User: The site on this histidine kinase from Pelagibaculum spongiae mixes greasy helical surface with acidic and small polar side chains. How does a minibinder cover the greasy part without stranding the polar groups?

Target: MHMIGQSEMQHLDNEVLDELQDIMGKDFSLLISTFVSDSLHRFESMRDHWVAGDMVALSRDVHSLKGSSSNVGAVSLSEFCQQLEVQVKAGEMDSIEMILDMIGKERSTVCQLMEVFL

Starting binder: DDEEEEEEEEEEEELEEEFDELIERIVSKLGIRFKRRLRRASSPEDIEEQEDQFADFIQAFVSYLRREKEKAIEELRQ

Predicted complex (target, then binder):
């Protein structure tokens, strides 16, 4: 009964992943490994742009990670990306570091869970 | 050696074609899923959101695989 507690911290939408697995067949593991690798690259780029003060590039990267996360069913990761994007657009710099840390931790958790598909 | 250079060029062309075919196959499958999800869309705003998310998803996937292709070609040249 892994459902208890998942309502507060749902990492993966299994309906989305089941649909992707059905459509992709043998290509599903490549799709997942591509997401894992691209999400790491994207996150590292986000941190670099934050350190450099390049908020336009940070906003672009987090928007892309949000879209990719949504499409693979990484629902909490997508939600945290949405939160970061909102704060960047609002000019609320105090919260960005904290949300970046949340994104990094959630990405790591999602990718660890996705190992079952590799 | 001219034979060795021709073999390397053929190997690169085959690798490039393999990546291009893989990308096209994956994009085609994702496009089928995307079209199915659009049929279930309830509003113009939902459609626009799904198009935006799909475009980002495809761009990330294609960009990643193109970078992997470039790495593989470079390794052959070394």
């Amino acid at each position: 009964m892994h459902m208890i507690g998942q309502s507060e911290m749902q990492h993966l939408d299994n309906e989305v992943l089941d649909e992707l697995q059905d459509i992709m067949g043998k290509d599903f593991s490549l799709l997942i490994s591509t997401f894992v690798s691209d999400s790491l690259h994207r996150f590292e780029s986000m941190r670099d742009h934050w350190v450099a003060g390049d908020m336009v590039a940070l906003s672009r990267d987090v928007h892309s990670l949000k879209g990719s996360s949504s499409n693979v069913g990484a629902v909490s990761l997508s939600e945290f990306c949405q939160q970061l994007e909102v704060q960047v657009k609002a000019g609320e710099m105090d919260s960005i570091e904290m949300i970046l840390d949340m994104i990094g931790k959630e990405r790591s958790t999602v990718c660890q869970l996705m190992e079952v598909f590799l | 050696d001219d034979e060795e250079e021709e073999e390397e060029e053929e190997e690169e062309e085959e690798l490039e074609e393999e990546f291009d075919e893989l990308i096209e196959r994956i994009v085609s499958k994702l496009g089928i899923r995307f079209k199915r999800r659009l049929r279930r869309a309830s509003s113009p705003e939902d459609i626009e959101e799904q198009e935006d998310q799909f475009a980002d998803f495809i761009q990330a996937f294609v960009s990643y695989l193109r970078r992997e292709k470039e790495k593989a070609i470079e390794e052959l040249r070394q």

Reply: The starting design uses two helices. On the first, binder I26 and L30 lie against target M24, while R25, K29, R33 and R37 pair with target acids D27 and E19. On the second, binder F57, F61 and Y64 span target L31, T34 and their neighbours. All structures and binding outcomes here come from prediction, not measurement.

User: Does a candidate with binder changes L22Y, L30W and F57K weaken or strengthen the predicted association?

Reply: It weakens it greatly, leaving no reliable pose. In the baseline, the best design so far, binder L22 meets target L30, while binder L30 and F57 share target L31. Extra bulk and a charge on this greasy patch are plausible causes, but cannot be separated.

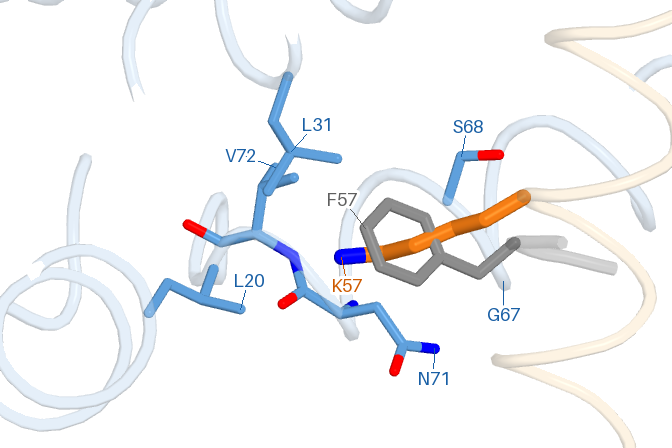
F57K laid onto the earlier pose near target L31, S68, N71 and V72, with the old side chain gray, the new orange and the target's residues blue. Here and below, any dashes link polar atoms that lie close in one sampled model; the description keeps to bonds found in a majority of the models.

User: Does F54T push predicted affinity up or down?

Reply: Neither, it seems. Phenylalanine and threonine both only graze target N71, so the ring probably contributes little.

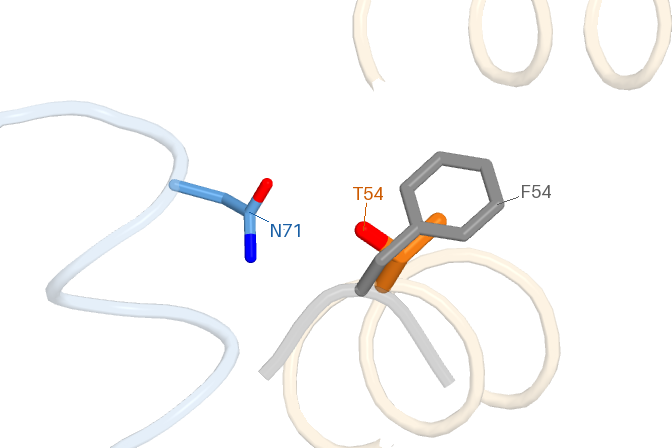
F54T beside target N71.

User: Would S42G be expected to raise or lower binding?

Reply: It would likely leave it unchanged. This binder loop position makes no lasting target contact with either residue.

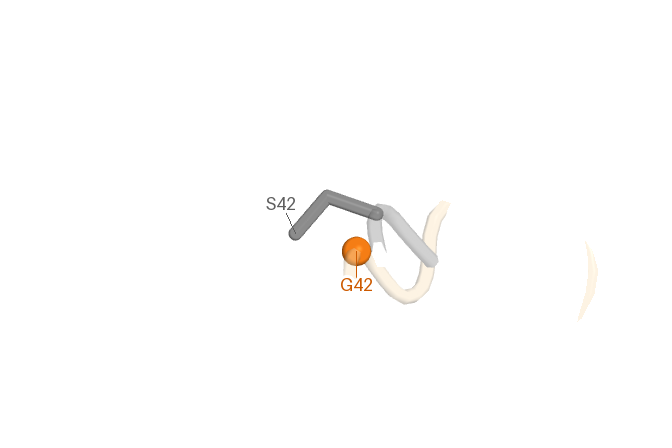
S42G, with no target residue close enough to draw.

User: What's the likely effect of R67P?

Reply: Likely no real change. Neither residue holds a steady contact with the target. Proline usually disrupts helices, so the tolerance may reflect its place toward the end of the second helix.

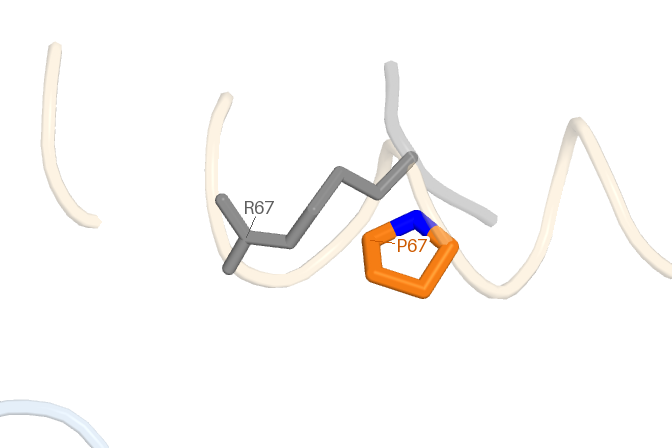
R67P, with the old binder laid onto the new pose and no target residue close enough to draw.

User: Is a candidate with L30Q, F61L and L65G expected to keep, gain or lose binding?

Reply: It is expected to lose a great deal, and no dependable pose emerges. Binder L30 covers target M24 and L31 in the baseline, F61 covers L31 and T34, and L65 skims T34. A polar amide, a smaller side chain and a helix-loosening glycine could each contribute.

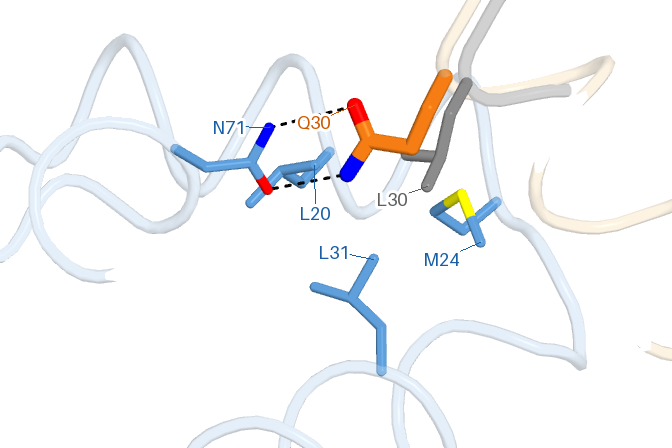
L30Q among target L20, M24, L31 and N71.

User: Should R40K bind worse than the baseline?

Reply: No, about the same is predicted. The arginine only brushes target E19, so little is lost when lysine makes no steady contact.

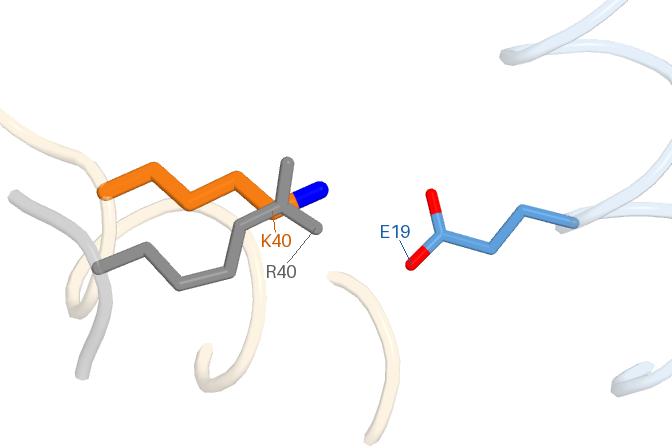
R40K near target E19.

User: Do I26R, F54N and A60Y together weaken or strengthen the modelled association?

Reply: They weaken it sharply, with no trustworthy pose. Binder I26 normally rests against target M24 and D27, while F54 grazes N71 and A60 grazes D38 and S68. Arginine may suit the methionine poorly, or tyrosine may not fit where alanine does.

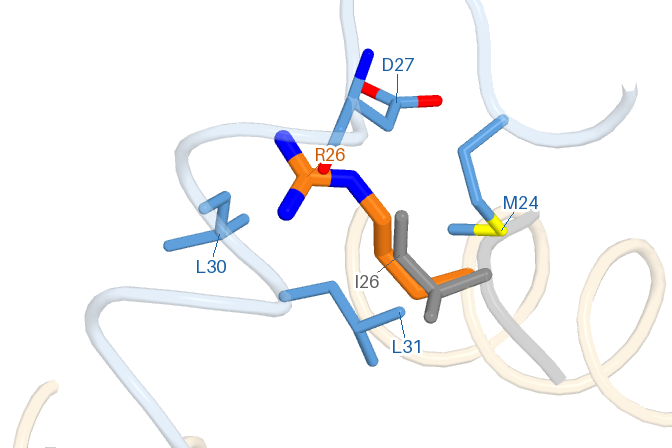
I26R laid onto the earlier pose near target M24, D27, L30 and L31.

User: Do R40N, F54N and F57T move predicted affinity up or down?

Reply: Down. Binder T57 hydrogen-bonds to target N71 and the G67 backbone, but gives up the ring's contacts with L31, S68 and V72. Positions 40 and 54 are marginal before and after, so I suspect the new bonds fail to repay the lost nonpolar cover, though F57T is not isolated.

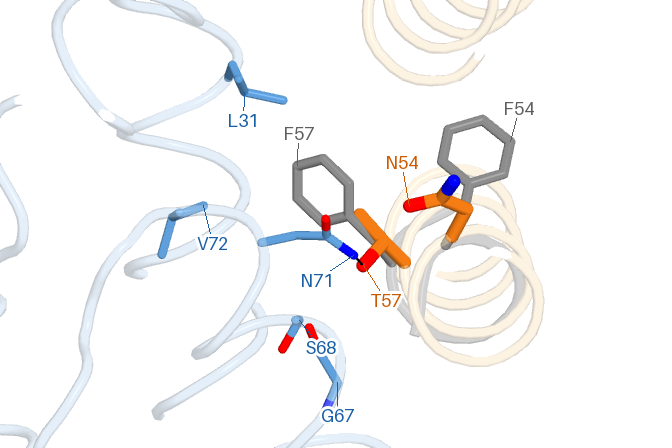
F57T and F54N near target L31, G67, S68, N71 and V72.

User: Would I26V, R37A and F61L be expected to raise or lower binding?

Reply: Neither, most likely. Binder V26 still meets target M24 and D27, L61 keeps T34 but loses L31, and A37 drops the salt bridge to E19. Binder R33 gains a hydrogen bond to the target N71 backbone, which may compensate. The baseline is still the starting design.

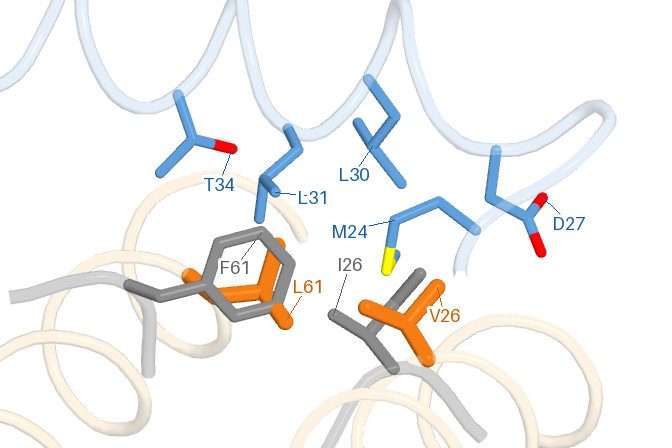
I26V and F61L near target M24, D27, L30, L31 and T34.

User: What's the likely effect of D52E?

Reply: Likely little difference. The aspartate hydrogen-bonds to target H63, whereas the longer glutamate hardly engages it, suggesting that this bond is dispensable.

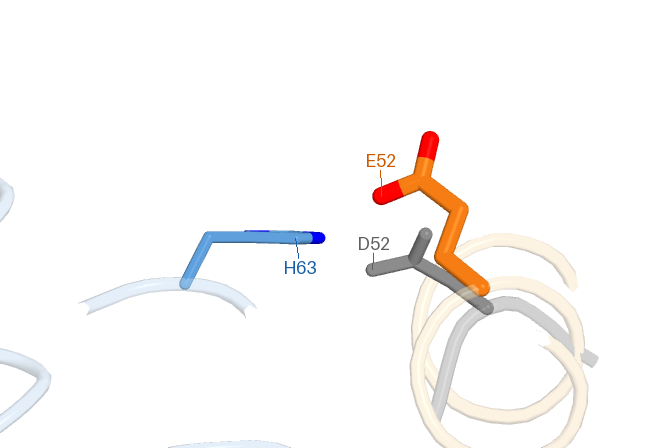
D52E beside target H63.

User: Is a candidate with L30A, R33G and D56N expected to keep, gain or lose binding?

Reply: Likely to lose it in part. Binder A30 loses target L31 and only skims M24. G33 gives up arginine's salt bridge to target E19 and its close fit against L20 and I23. N56 settles closer against target S64, but stripping the first helix probably outweighs that.

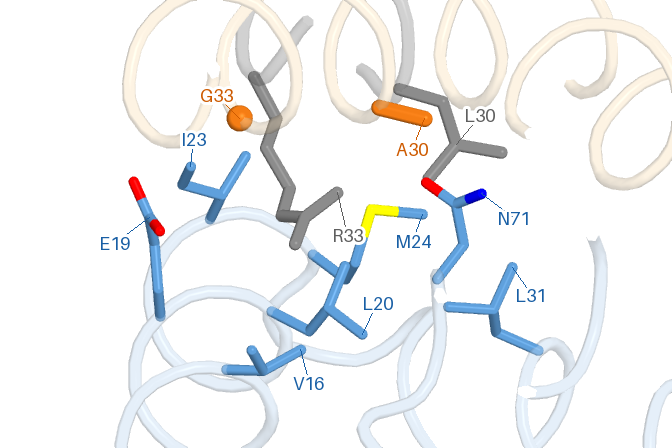
R33G and L30A near target E19, L20, I23, M24 and L31.

User: Should D56E bind worse than the baseline?

Reply: No, it is predicted to bind better. Aspartate hovers at the edge of target H63, S64 and G67, while glutamate lies against H63 and S64. The extra methylene seems to supply reach with the same charge. D56E enters the baseline.

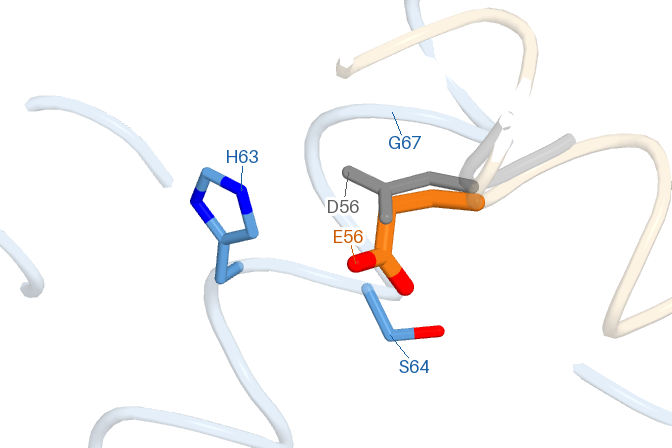
D56E near target H63, S64 and G67.

User: Do I26V, F57M and S63R weaken or strengthen the predicted association?

Reply: They strengthen it. Binder V26 keeps target M24 and D27, while M57 retains only N71 of the ring's partners. Where serine makes no steady contact, R63 forms a salt bridge with target D38, hydrogen-bonds to S64 and lies along R42 despite their like charges. Binder R33 also gains hydrogen bonds to target N71. Credit cannot be assigned from this candidate, and all three changes carry forward.

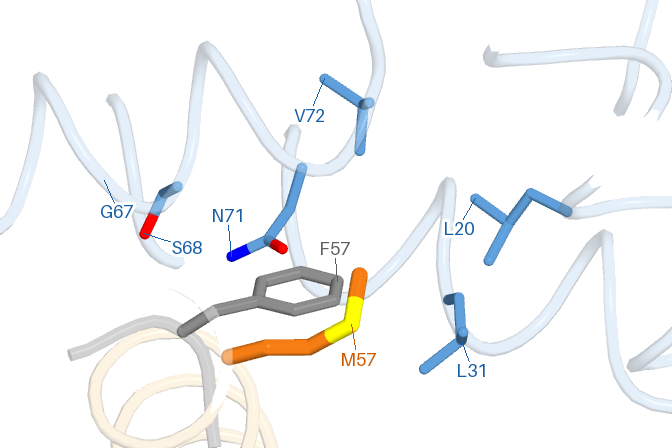
F57M among target L20, L31, G67, S68, N71 and V72.

User: Do Q53N, F61L and K69R push predicted affinity up or down?

Reply: Neither, apparently. Binder N53 loses target S70 but keeps the backbone hydrogen bond to N71, and position 69 stays out of contact. L61 holds target L30 and releases L31, which binder M57 picks up, perhaps filling the gap.

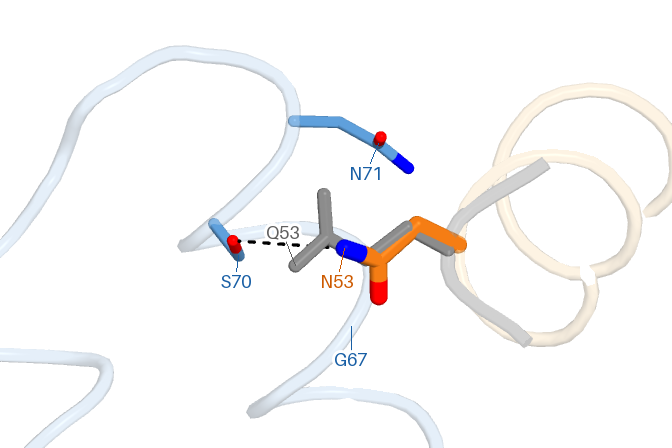
Q53N near target G67, S70 and N71.

User: Would R33F be expected to raise or lower binding?

Reply: Lower it, most likely. The ring covers target E19, L20 and I23 but cannot reproduce arginine's hydrogen bonds to the N71 side chain and backbone. Binder R37 also loses its salt bridge to E19. The position seems to need a polar tip as well as a greasy stem.

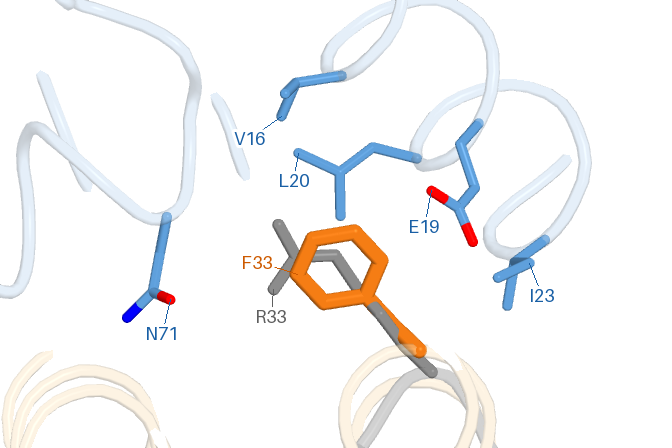
R33F near target E19, L20, I23 and N71.

User: What's the likely effect of Q53N alone?

Reply: Likely no real change. Contact with target S70 goes again, while the bond to N71 survives, presumably because it uses the binder's backbone.

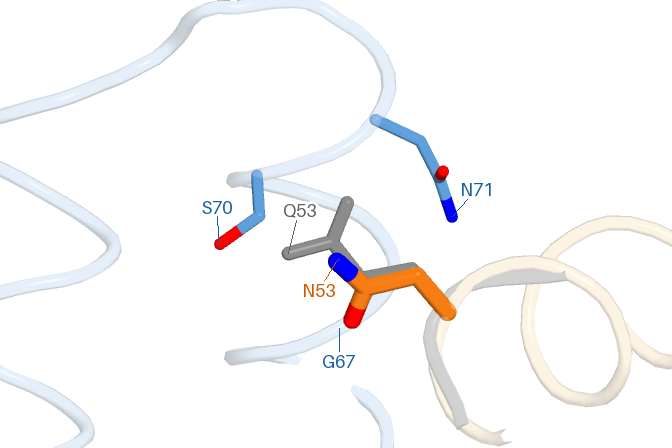
Q53N alone, near target G67, S70 and N71.

User: Is R63N expected to keep, gain or lose binding?

Reply: It is expected to bind less well. Asparagine, like the original serine, makes no steady contact, so the links to target D38, R42 and S64 vanish. This isolates position 63 and suggests that arginine's reach and charge contribute to the earlier gain.

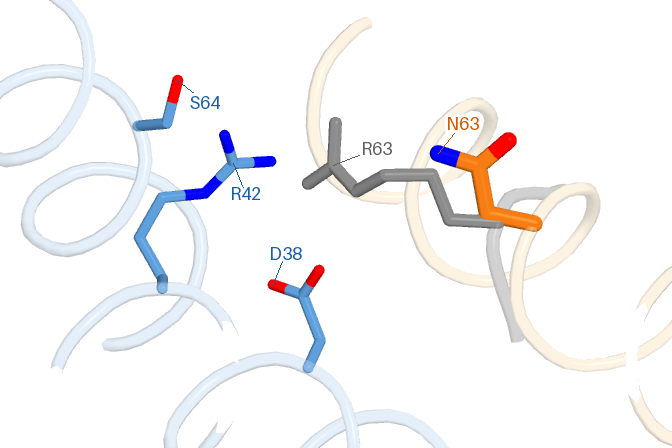
R63N near target D38, R42 and S64.

User: Which design comes out best overall?

Reply: The one carrying I26V, D56E, F57M and S63R. It is predicted to bind far better than the start, with a confidently modelled interface.

Final binder: DDEEEEEEEEEEEELEEEFDELIERVVSKLGIRFKRRLRRASSPEDIEEQEDQFAEMIQAFVRYLRREKEKAIEELRQ

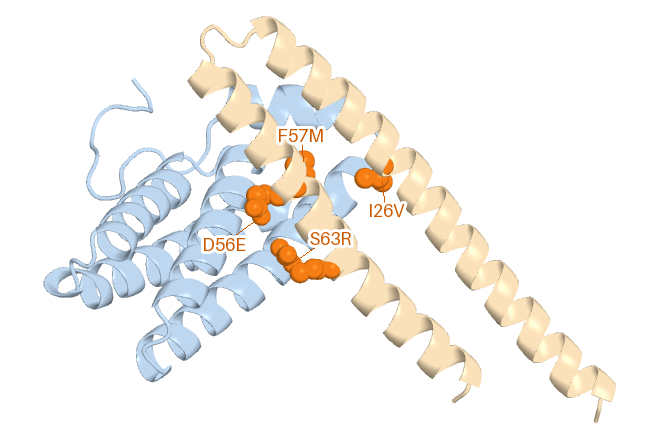
The whole final complex, with the target pale blue, the binder pale orange and side chains that differ from the start as orange spheres.

User: What does this target want from a binder?

Reply: The predictions favor a nonpolar centre bordered by long polar side chains. Single changes give the clearest support to binder R33, lying across target L20 and I23 to bond with N71; E56, reaching target S64; and R63, pairing with target D38. Binder R25, K29, R36, R37 and R40 add positive charge opposite target E19, D22 and D27, though not every pairing seems essential.

Around target M24, L30, L31 and N71, the predictions favor hydrophobic binder residues: isoleucine or valine at 26, phenylalanine or methionine at 57, and phenylalanine or leucine at 61, with Y64 covering target T34 alongside. Leucine at binder 30 is worth keeping, although its contacts fade in the final model.

Avoid a ring at 33 and a short side chain at 63. Candidates with charged or polar residues at 26, 30 or 57, a resized 30 or a bulky 60 also fare worse, but that evidence comes only from combined changes. Binder positions 40, 42, 52, 53 and 54 appear tolerant of the single changes tried.